Scientist: The target is a bacterial thioredoxin family protein: MKRREKREYPIKLIKFNDFDHEIDSTSRPVLMLCIRRDYQFGSQTDLIRDVLGRAAEGCPIDLKVCLVDDESNFALRDKLDIQGIPAFLLFDKGKEKDRLLGVADEERLRGFLNCALGWEL

The starting design is an 88-residue minibinder: SSEFGVSLEEAEDYIRRFYPGTPITPEMIALALFLFFLAAANDASPEEADELVEEYAGDDYSEFDKIFMLNAVLNLLERAEAERRRRQ

Structure prediction before any mutation:
């Protein structure tokens, strides 16, 4: 695999107990990924890296991306009333702004971020 | 009454709500529903559900569509199990 060997956008793996801190410790918007890593064809993580990586080539983007580990997945779903995964939850200034529920392609992910943050990715 | 904890109508409504938009066709929804009830009837593990999606979708669907169907099946299985436990 020669085409893409390095991460194009940083994603931080977190546990449920770190959730509140990761949202409150920053003034940046936080994209929280709640996905099923063990059972998916291809990786939504890779899609997000690719989309944000390409967007960042044209202009610096200021988005923190966190991935909830598999052990914490159910606790987070209960806390935030997530009815299914994959789910993409956007927080700004410690508050949830919007969520995208379901599998996302590039167009859908871009649209979600643009609409929620007023960006032009 | 629903013997799997989720009725056909409830499962379809969930699929439409969870995966809205133009890419999902009635044929794809029907296949996802079929796979859910088949997986539920066989008490399928997540790995077995993945095998069912591949067996019945094969090359007729993109990897994106197969990921969609697998996630729909797994979410519905979890929902059905939760409902059955609540009734006990």
């Amino acid at each position: 695999m020669k085409r893409r060997e390095k991460r194009e956008y940083p994603i931080k793996l977190i546990k449920f107990n770190d959730f509140d801190h990761e949202i409150d410790s920053t003034s940046r918007p936080v994209l929280m990924l709640c996905i099923r890593r063990d059972y998916q064809f291809g990786s939504q993580t890779d899609l997000i890296r690719d989309v944000l990586g390409r967007a960042a080539e044209g202009c610096p983007i200021d988005l923190k991306v966190c991935l909830v580990d598999d052990e914490s997945n159910f606790a987070l779903r209960d806390k935030l009333d997530i009815q299914g995964i994959p789910a993409f939850l956007l927080f700004d200034k410690g508050k949830e702004k919007d969520r995208l529920l379901g599998v996302a392609d590039e167009e859908r992910l871009r649209g979600f971020l643009n609409c929620a943050l007023g960006w032009e990715l | 009454s629903s013997e799997f904890g989720v009725s056909l109508e409830e499962a379809e409504d969930y699929i439409r709500r969870f995966y809205p938009g133009t890419p999902i066709t009635p044929e794809m929804i029907a296949l996802a529903l079929f796979l859910f009830f088949l997986a539920a009837a066989n008490d399928a593990s997540p790995e077995e559900a993945d095998e069912l999606v591949e067996e019945y979708a094969g090359d007729d669907y993109s990897e994106f569509d197969k990921i969609f169907m697998l996630n729909a099946v797994l979410n519905l299985l979890e929902r059905a199990e939760a409902e059955r436990r609540r009734r006990q």

How does it sit?

Colleague: Mainly on its fourth helix, which runs from Phe64, against the target's Val103, past the target's Phe41 to Glu78, paired with the target's Arg36 and Arg77. The first helix adds Tyr14 and Phe18 along the target's Gln83 to Ile85 loop. Every structure and binding outcome here is computed, with nothing measured.

Scientist: The first candidate combines Ile67Leu and Asn71Ser in helix 4. Ile67 touches the target's Phe41 and Val103, and Asn71 its Pro86. Gain, loss or neutral?

Colleague: A predicted gain, making this the current lead. Leu67 keeps both partners, while Ser71 lies against target Phe41. The smaller serine may let the helix settle better, but this candidate cannot divide the credit.

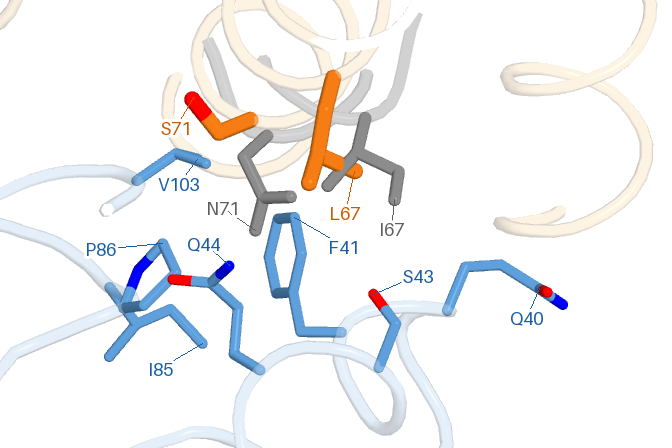
Ile67Leu and Asn71Ser near target Phe41, Pro86 and Val103, with old side chains gray, new ones orange and target residues blue. In every panel, a dashed line is a polar contact in that particular model; the description keeps to bonds found in a majority of the models.

Scientist: In that lead, Glu78 forms salt bridges with the target's Arg36 and Arg77, hydrogen-bonds to its Tyr39 and touches its Phe74. Is Glu78Ile harmful or helpful?

Colleague: Harmful, by prediction. Ile78 only rests against target Arg77, and a hydrocarbon cannot replace the charge pairing.

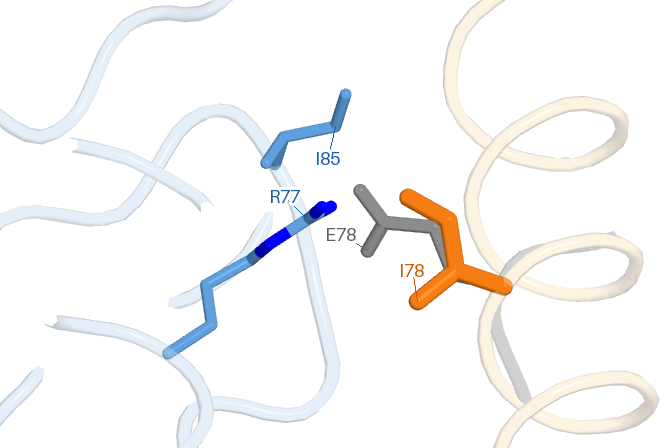
Glu78Ile near target Arg77 and Ile85, with the old binder laid onto the new pose.

Scientist: Leu67Gln with Glu78Lys changes both the leucine on target Phe41 and Val103 and the glutamate between the target's arginines. Should I worry?

Colleague: Yes, predicted binding is far worse, and no reliable pose emerges. A polar amide on a greasy patch and a positive charge facing arginines could each be responsible.

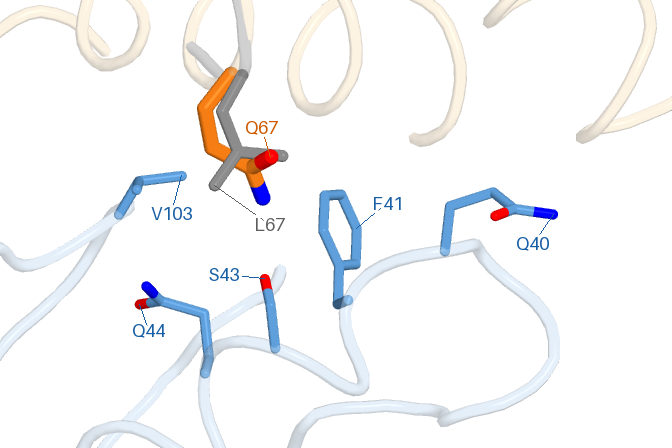
Leu67Gln near target Phe41 and Val103, with the variant laid onto the earlier design's pose.

Scientist: Arg79, on helix 4, has no lasting contact with the target. How would you label Arg79Glu?

Colleague: Neutral in the predictions, so the lead stands. Glu79 finds no partner either, which probably explains why reversing the charge matters little.

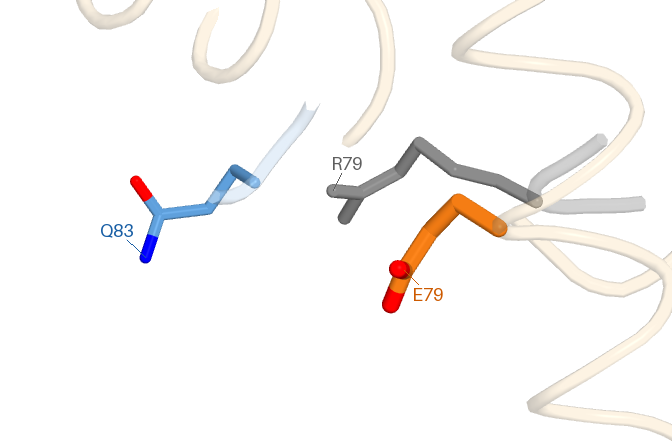
Arg79Glu near target Gln83.

Scientist: Does Arg79Thr, at that same unengaged position, help or hurt?

Colleague: Neither; computed binding is about the same. Thr79 also stays clear of the target, with some contacts reshuffling around target Tyr39.

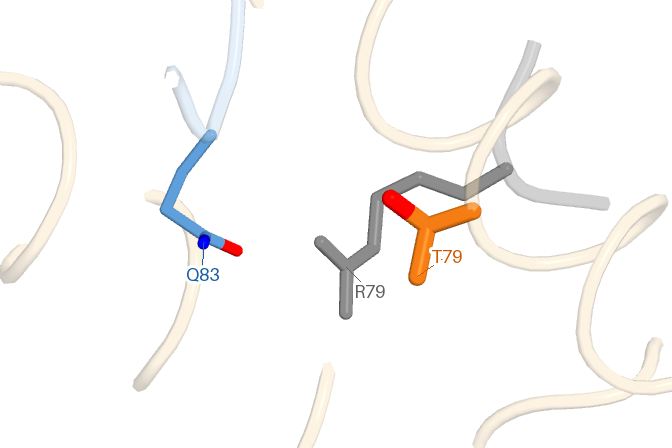
Arg79Thr near target Gln83.

Scientist: Asn75, on helix 4, touches target Gly84 and hydrogen-bonds to the backbone of target Ile85. Could Asn75Ser wreck binding?

Colleague: No, it is predicted to leave binding alone. Ser75 gives up the Gly84 contact but keeps the backbone bond, apparently the more useful part. Binder Arg79 also picks up a hydrogen bond to target Gln83. The lead keeps Asn75.

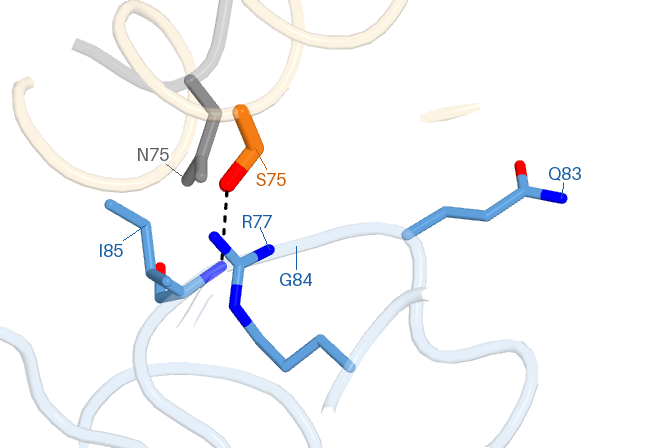
Asn75Ser near target Gly84 and Ile85.

Scientist: Glu78Gln keeps the shape of the glutamate that bridges target Arg36 and Arg77. Gain, loss or neutral?

Colleague: A predicted loss. Gln78 manages only a hydrogen bond to target Arg77. With the size nearly unchanged, the missing negative charge is the likely cause.

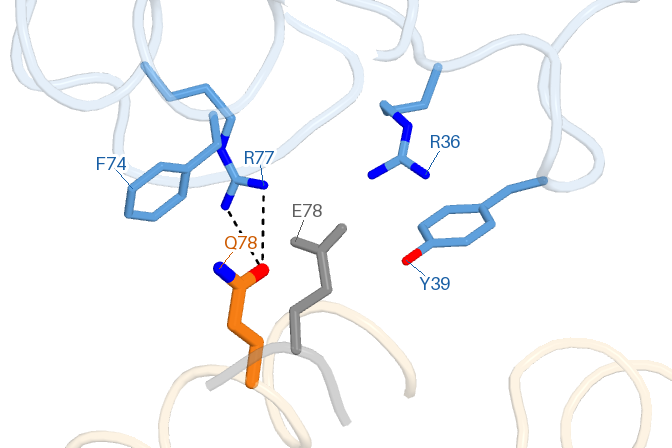
Glu78Gln near target Arg36, Tyr39, Phe74 and Arg77.

Scientist: Phe18, on helix 1, covers the target's Gly84, Leu101 and Gly102. Is Phe18Asn helpful or harmful?

Colleague: Roughly neutral, as modelled, and it isn't adopted. Asn18 reaches only target Leu101, so the ring seems to contribute less than its reach suggests.

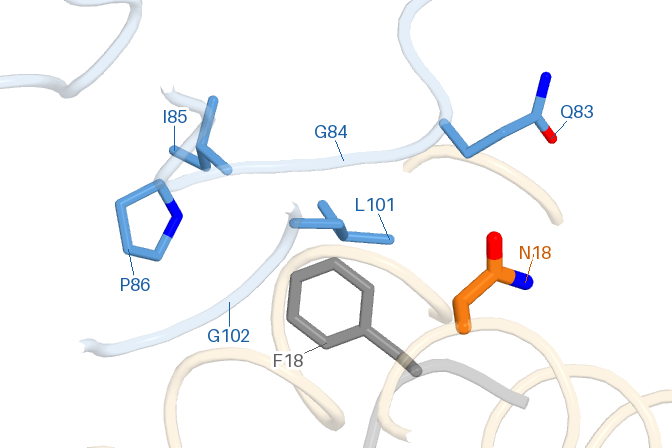
Phe18Asn near target Gly84, Leu101 and Gly102.

Scientist: Phe64 lies across the target's Val103, Ala104 and Asp105, and Leu67 on its Phe41 and Val103. Is Phe64Ser with Leu67Val cause for concern?

Colleague: Yes, binding is expected to worsen. Ser64 loses hold of the target, and Val67 keeps only Val103. Both mutations remove hydrophobic bulk, so either or both could be at fault.

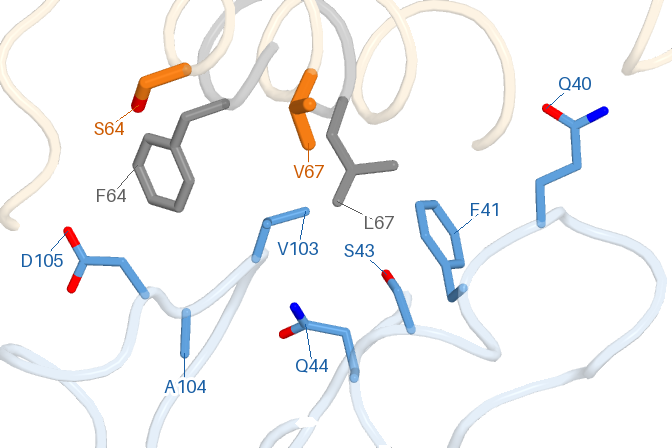
Phe64Ser and Leu67Val near target Phe41, Val103, Ala104 and Asp105.

Scientist: Back at the glutamate pairing with target Arg36 and Arg77, what label does Glu78Leu get?

Colleague: Loss, in the predictions. Leu78 just grazes target Arg77. Like isoleucine and glutamine, it offers no countercharge.

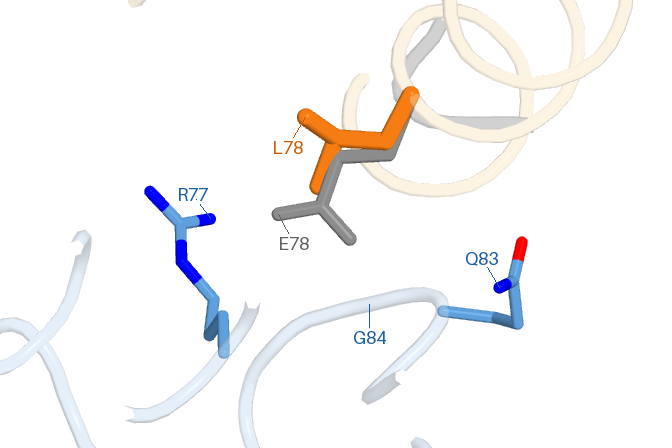
Glu78Leu near target Arg77, with the old binder laid onto the new pose.

Scientist: Val6 sits in a loop near the binder's beginning, without steady target contact. Does Val6Leu harm or help?

Colleague: It is predicted to help, and becomes the current lead. Leu6 stays off the target too, although binder Leu67 now reaches target Gln44. That contact also appears in neutral candidates, so the contacts don't explain the gain.

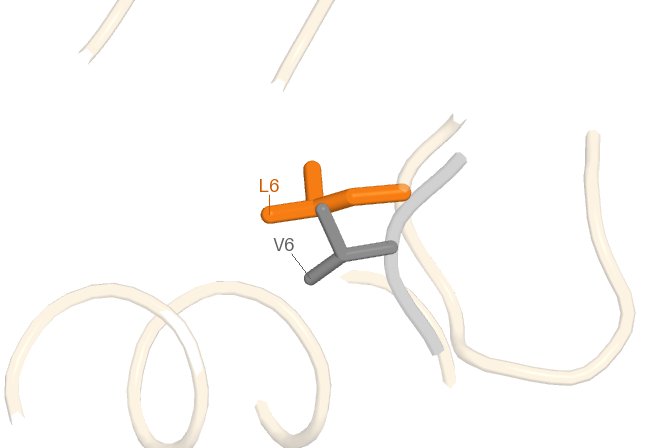
Val6Leu, with no target residue close enough to be drawn.

Scientist: Phe64Glu replaces the ring on target Val103, Ala104 and Asp105. Should that worry me?

Colleague: Yes, computed binding falls sharply. Glu64 hardly reaches target Val103, and binder Leu74 loses target Phe41. Losing the ring probably uncovers a hydrophobic patch, and the acid may also be repelled by target Asp105.

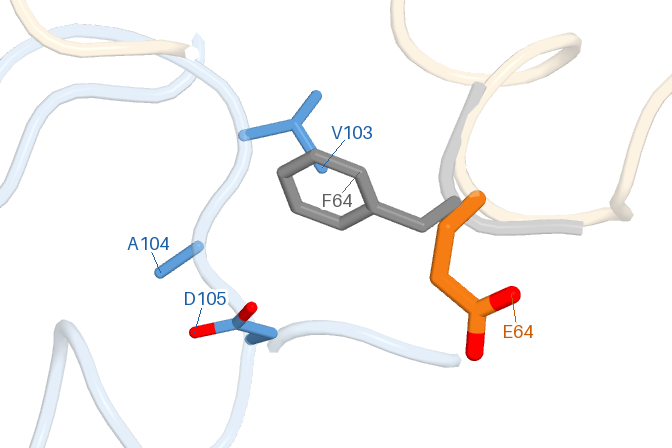
Phe64Glu near target Val103, Ala104 and Asp105.

Scientist: In the current lead, Arg79 just brushes target Gln83. Is Arg79Ala a gain, a loss or neutral?

Colleague: A predicted loss. Ala79 makes no steady contact, and binder Glu78 slips off target Phe74. Since glutamate and threonine are tolerated without any contact, the reason is unclear.

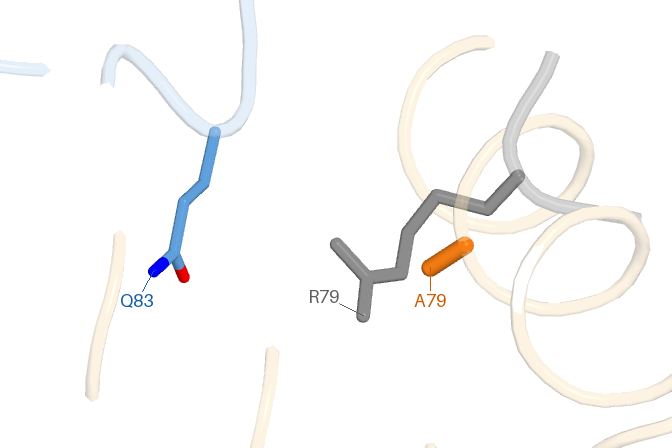
Arg79Ala near target Gln83.

Scientist: Pro20, in the loop after helix 1, lightly touches the target's Leu101 and Arg108. Is Pro20Ala harmful or helpful?

Colleague: Helpful, by prediction, so it joins the current lead. Ala20 itself has no steady contact, but the neighboring Gly21 backbone now hydrogen-bonds to target Arg108, and binder Leu74 touches target Arg36. Removing proline's rigid ring may let the loop turn toward Arg108.

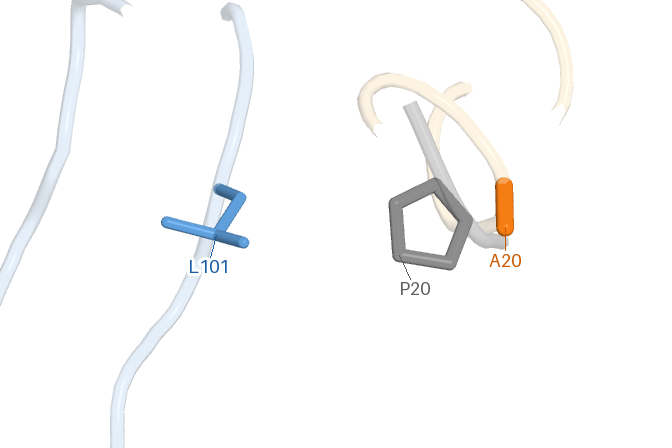
Pro20Ala near target Leu101.

Scientist: Asp50, on helix 3, skims the target's Tyr39 and Gln40. Might Asp50Glu damage binding?

Colleague: No, predicted binding hardly moves, and Asp50 stays. The longer Glu50 rests on target Tyr39, but binder Pro46 loses that residue, and binder Leu67 and Ser71 lose target Phe41. It looks like a trade.

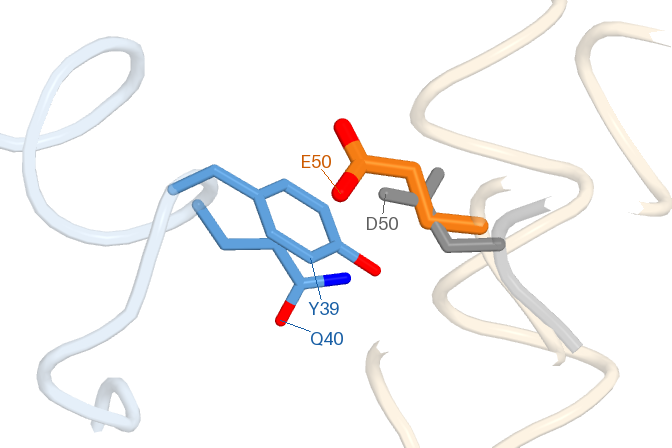
Asp50Glu near target Tyr39 and Gln40.

Scientist: Arg79 now hydrogen-bonds to target Gln83. How do you label Arg79Leu?

Colleague: Neutral, as computed, leaving the lead unchanged. Leu79 only grazes Gln83, while binder Phe18 gains target Gly102 and binder Thr22 bonds to the backbone of target Val103. The arginine's bond seems dispensable, or these contacts offset it.

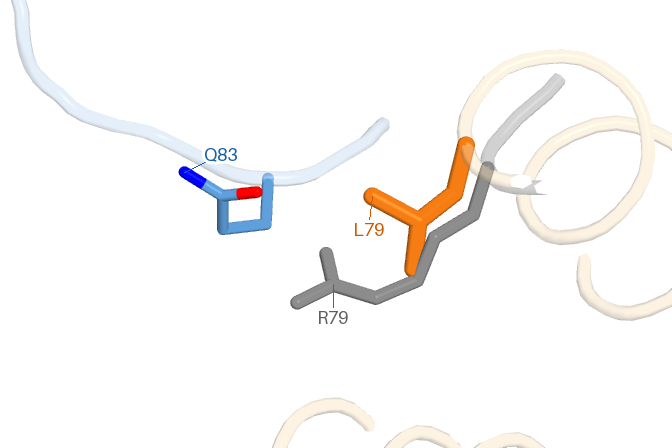
Arg79Leu near target Gln83.

Scientist: Ser71 touches target Phe41 and hydrogen-bonds to the backbone of target Ile85. Does Ser71Asn, restoring the starting residue, help or hurt?

Colleague: It is predicted to hurt badly. Asn71 keeps those contacts and even adds packing and a backbone hydrogen bond at target Val103. Yet binder Phe18, Leu67 and Leu70 lose the target's Ile85, Gln44 and Phe41, respectively. The larger side chain probably props the surfaces apart, which suggests serine contributes to the first candidate's gain.

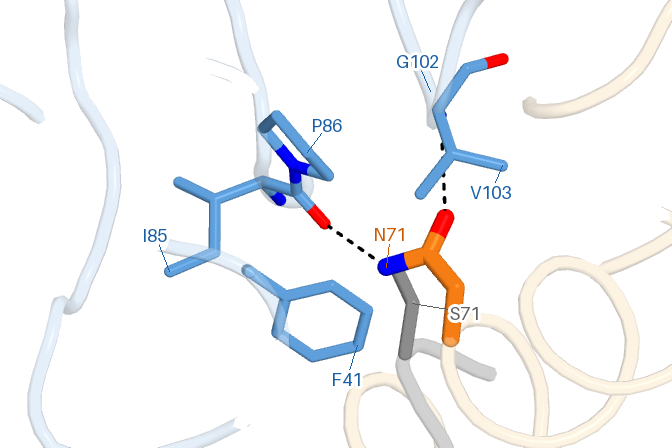
Ser71Asn near target Phe41, Ile85 and Val103.

Scientist: Leu70, on helix 4, also leans on target Phe41. Should I be nervous about Leu70Tyr?

Colleague: No, modelled binding stays about level, and the lead keeps leucine. Tyr70 lies against target Gln40 instead, while binder Leu74 swaps target Arg36 for Ile85. There seems to be room for a ring, without any benefit.

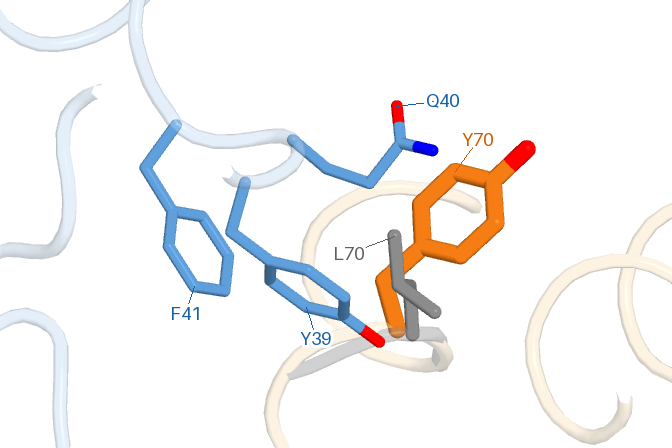
Leu70Tyr near target Gln40 and Phe41.

Scientist: In the current lead, Glu78 touches target Phe74 and forms a salt bridge with target Arg77. Is Glu78Asp a gain, a loss or neutral?

Colleague: Neutral by prediction, so glutamate stays. Asp78 loses Phe74 but keeps the salt bridge, suggesting that charge matters more than length.

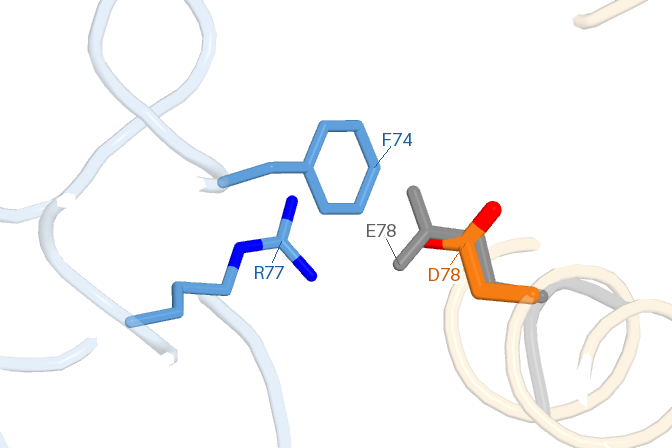
Glu78Asp near target Phe74 and Arg77.

Scientist: Which design is best overall?

Colleague: The one carrying Val6Leu, Pro20Ala, Ile67Leu and Asn71Ser. It is predicted to bind far better than the start, with a confidently modelled interface.

Its sequence is: SSEFGLSLEEAEDYIRRFYAGTPITPEMIALALFLFFLAAANDASPEEADELVEEYAGDDYSEFDKLFMLSAVLNLLERAEAERRRRQ

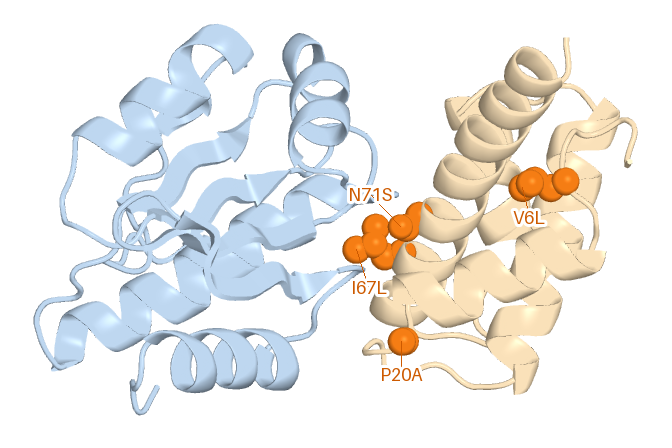
The whole final complex, with the target pale blue, the binder pale orange and side chains that differ from the start as orange spheres.

Scientist: So what does this target want from a binder?

Colleague: The predictions favor an interface carried by helix 4. That means a large hydrophobic residue like Phe64 over the target's Val103 to Asp105, leucine at 67 against its Phe41 and Val103, a small serine at 71, and an acid at 78 facing its Arg77. Asparagine or serine at 75 can bond to the backbone of target Ile85. Outside that helix, they favor alanine over proline at 20, with the loop reaching target Arg108, and leucine at 6 for unclear reasons.

Binder positions 18, 50 and 70 tolerate the replacements tried, as does 79 except for alanine. The predictions argue against an acid at 64, shrinking 64 and 67 together, removing the negative charge at 78, and asparagine at 71, where extra local contacts appear to cost the fit elsewhere.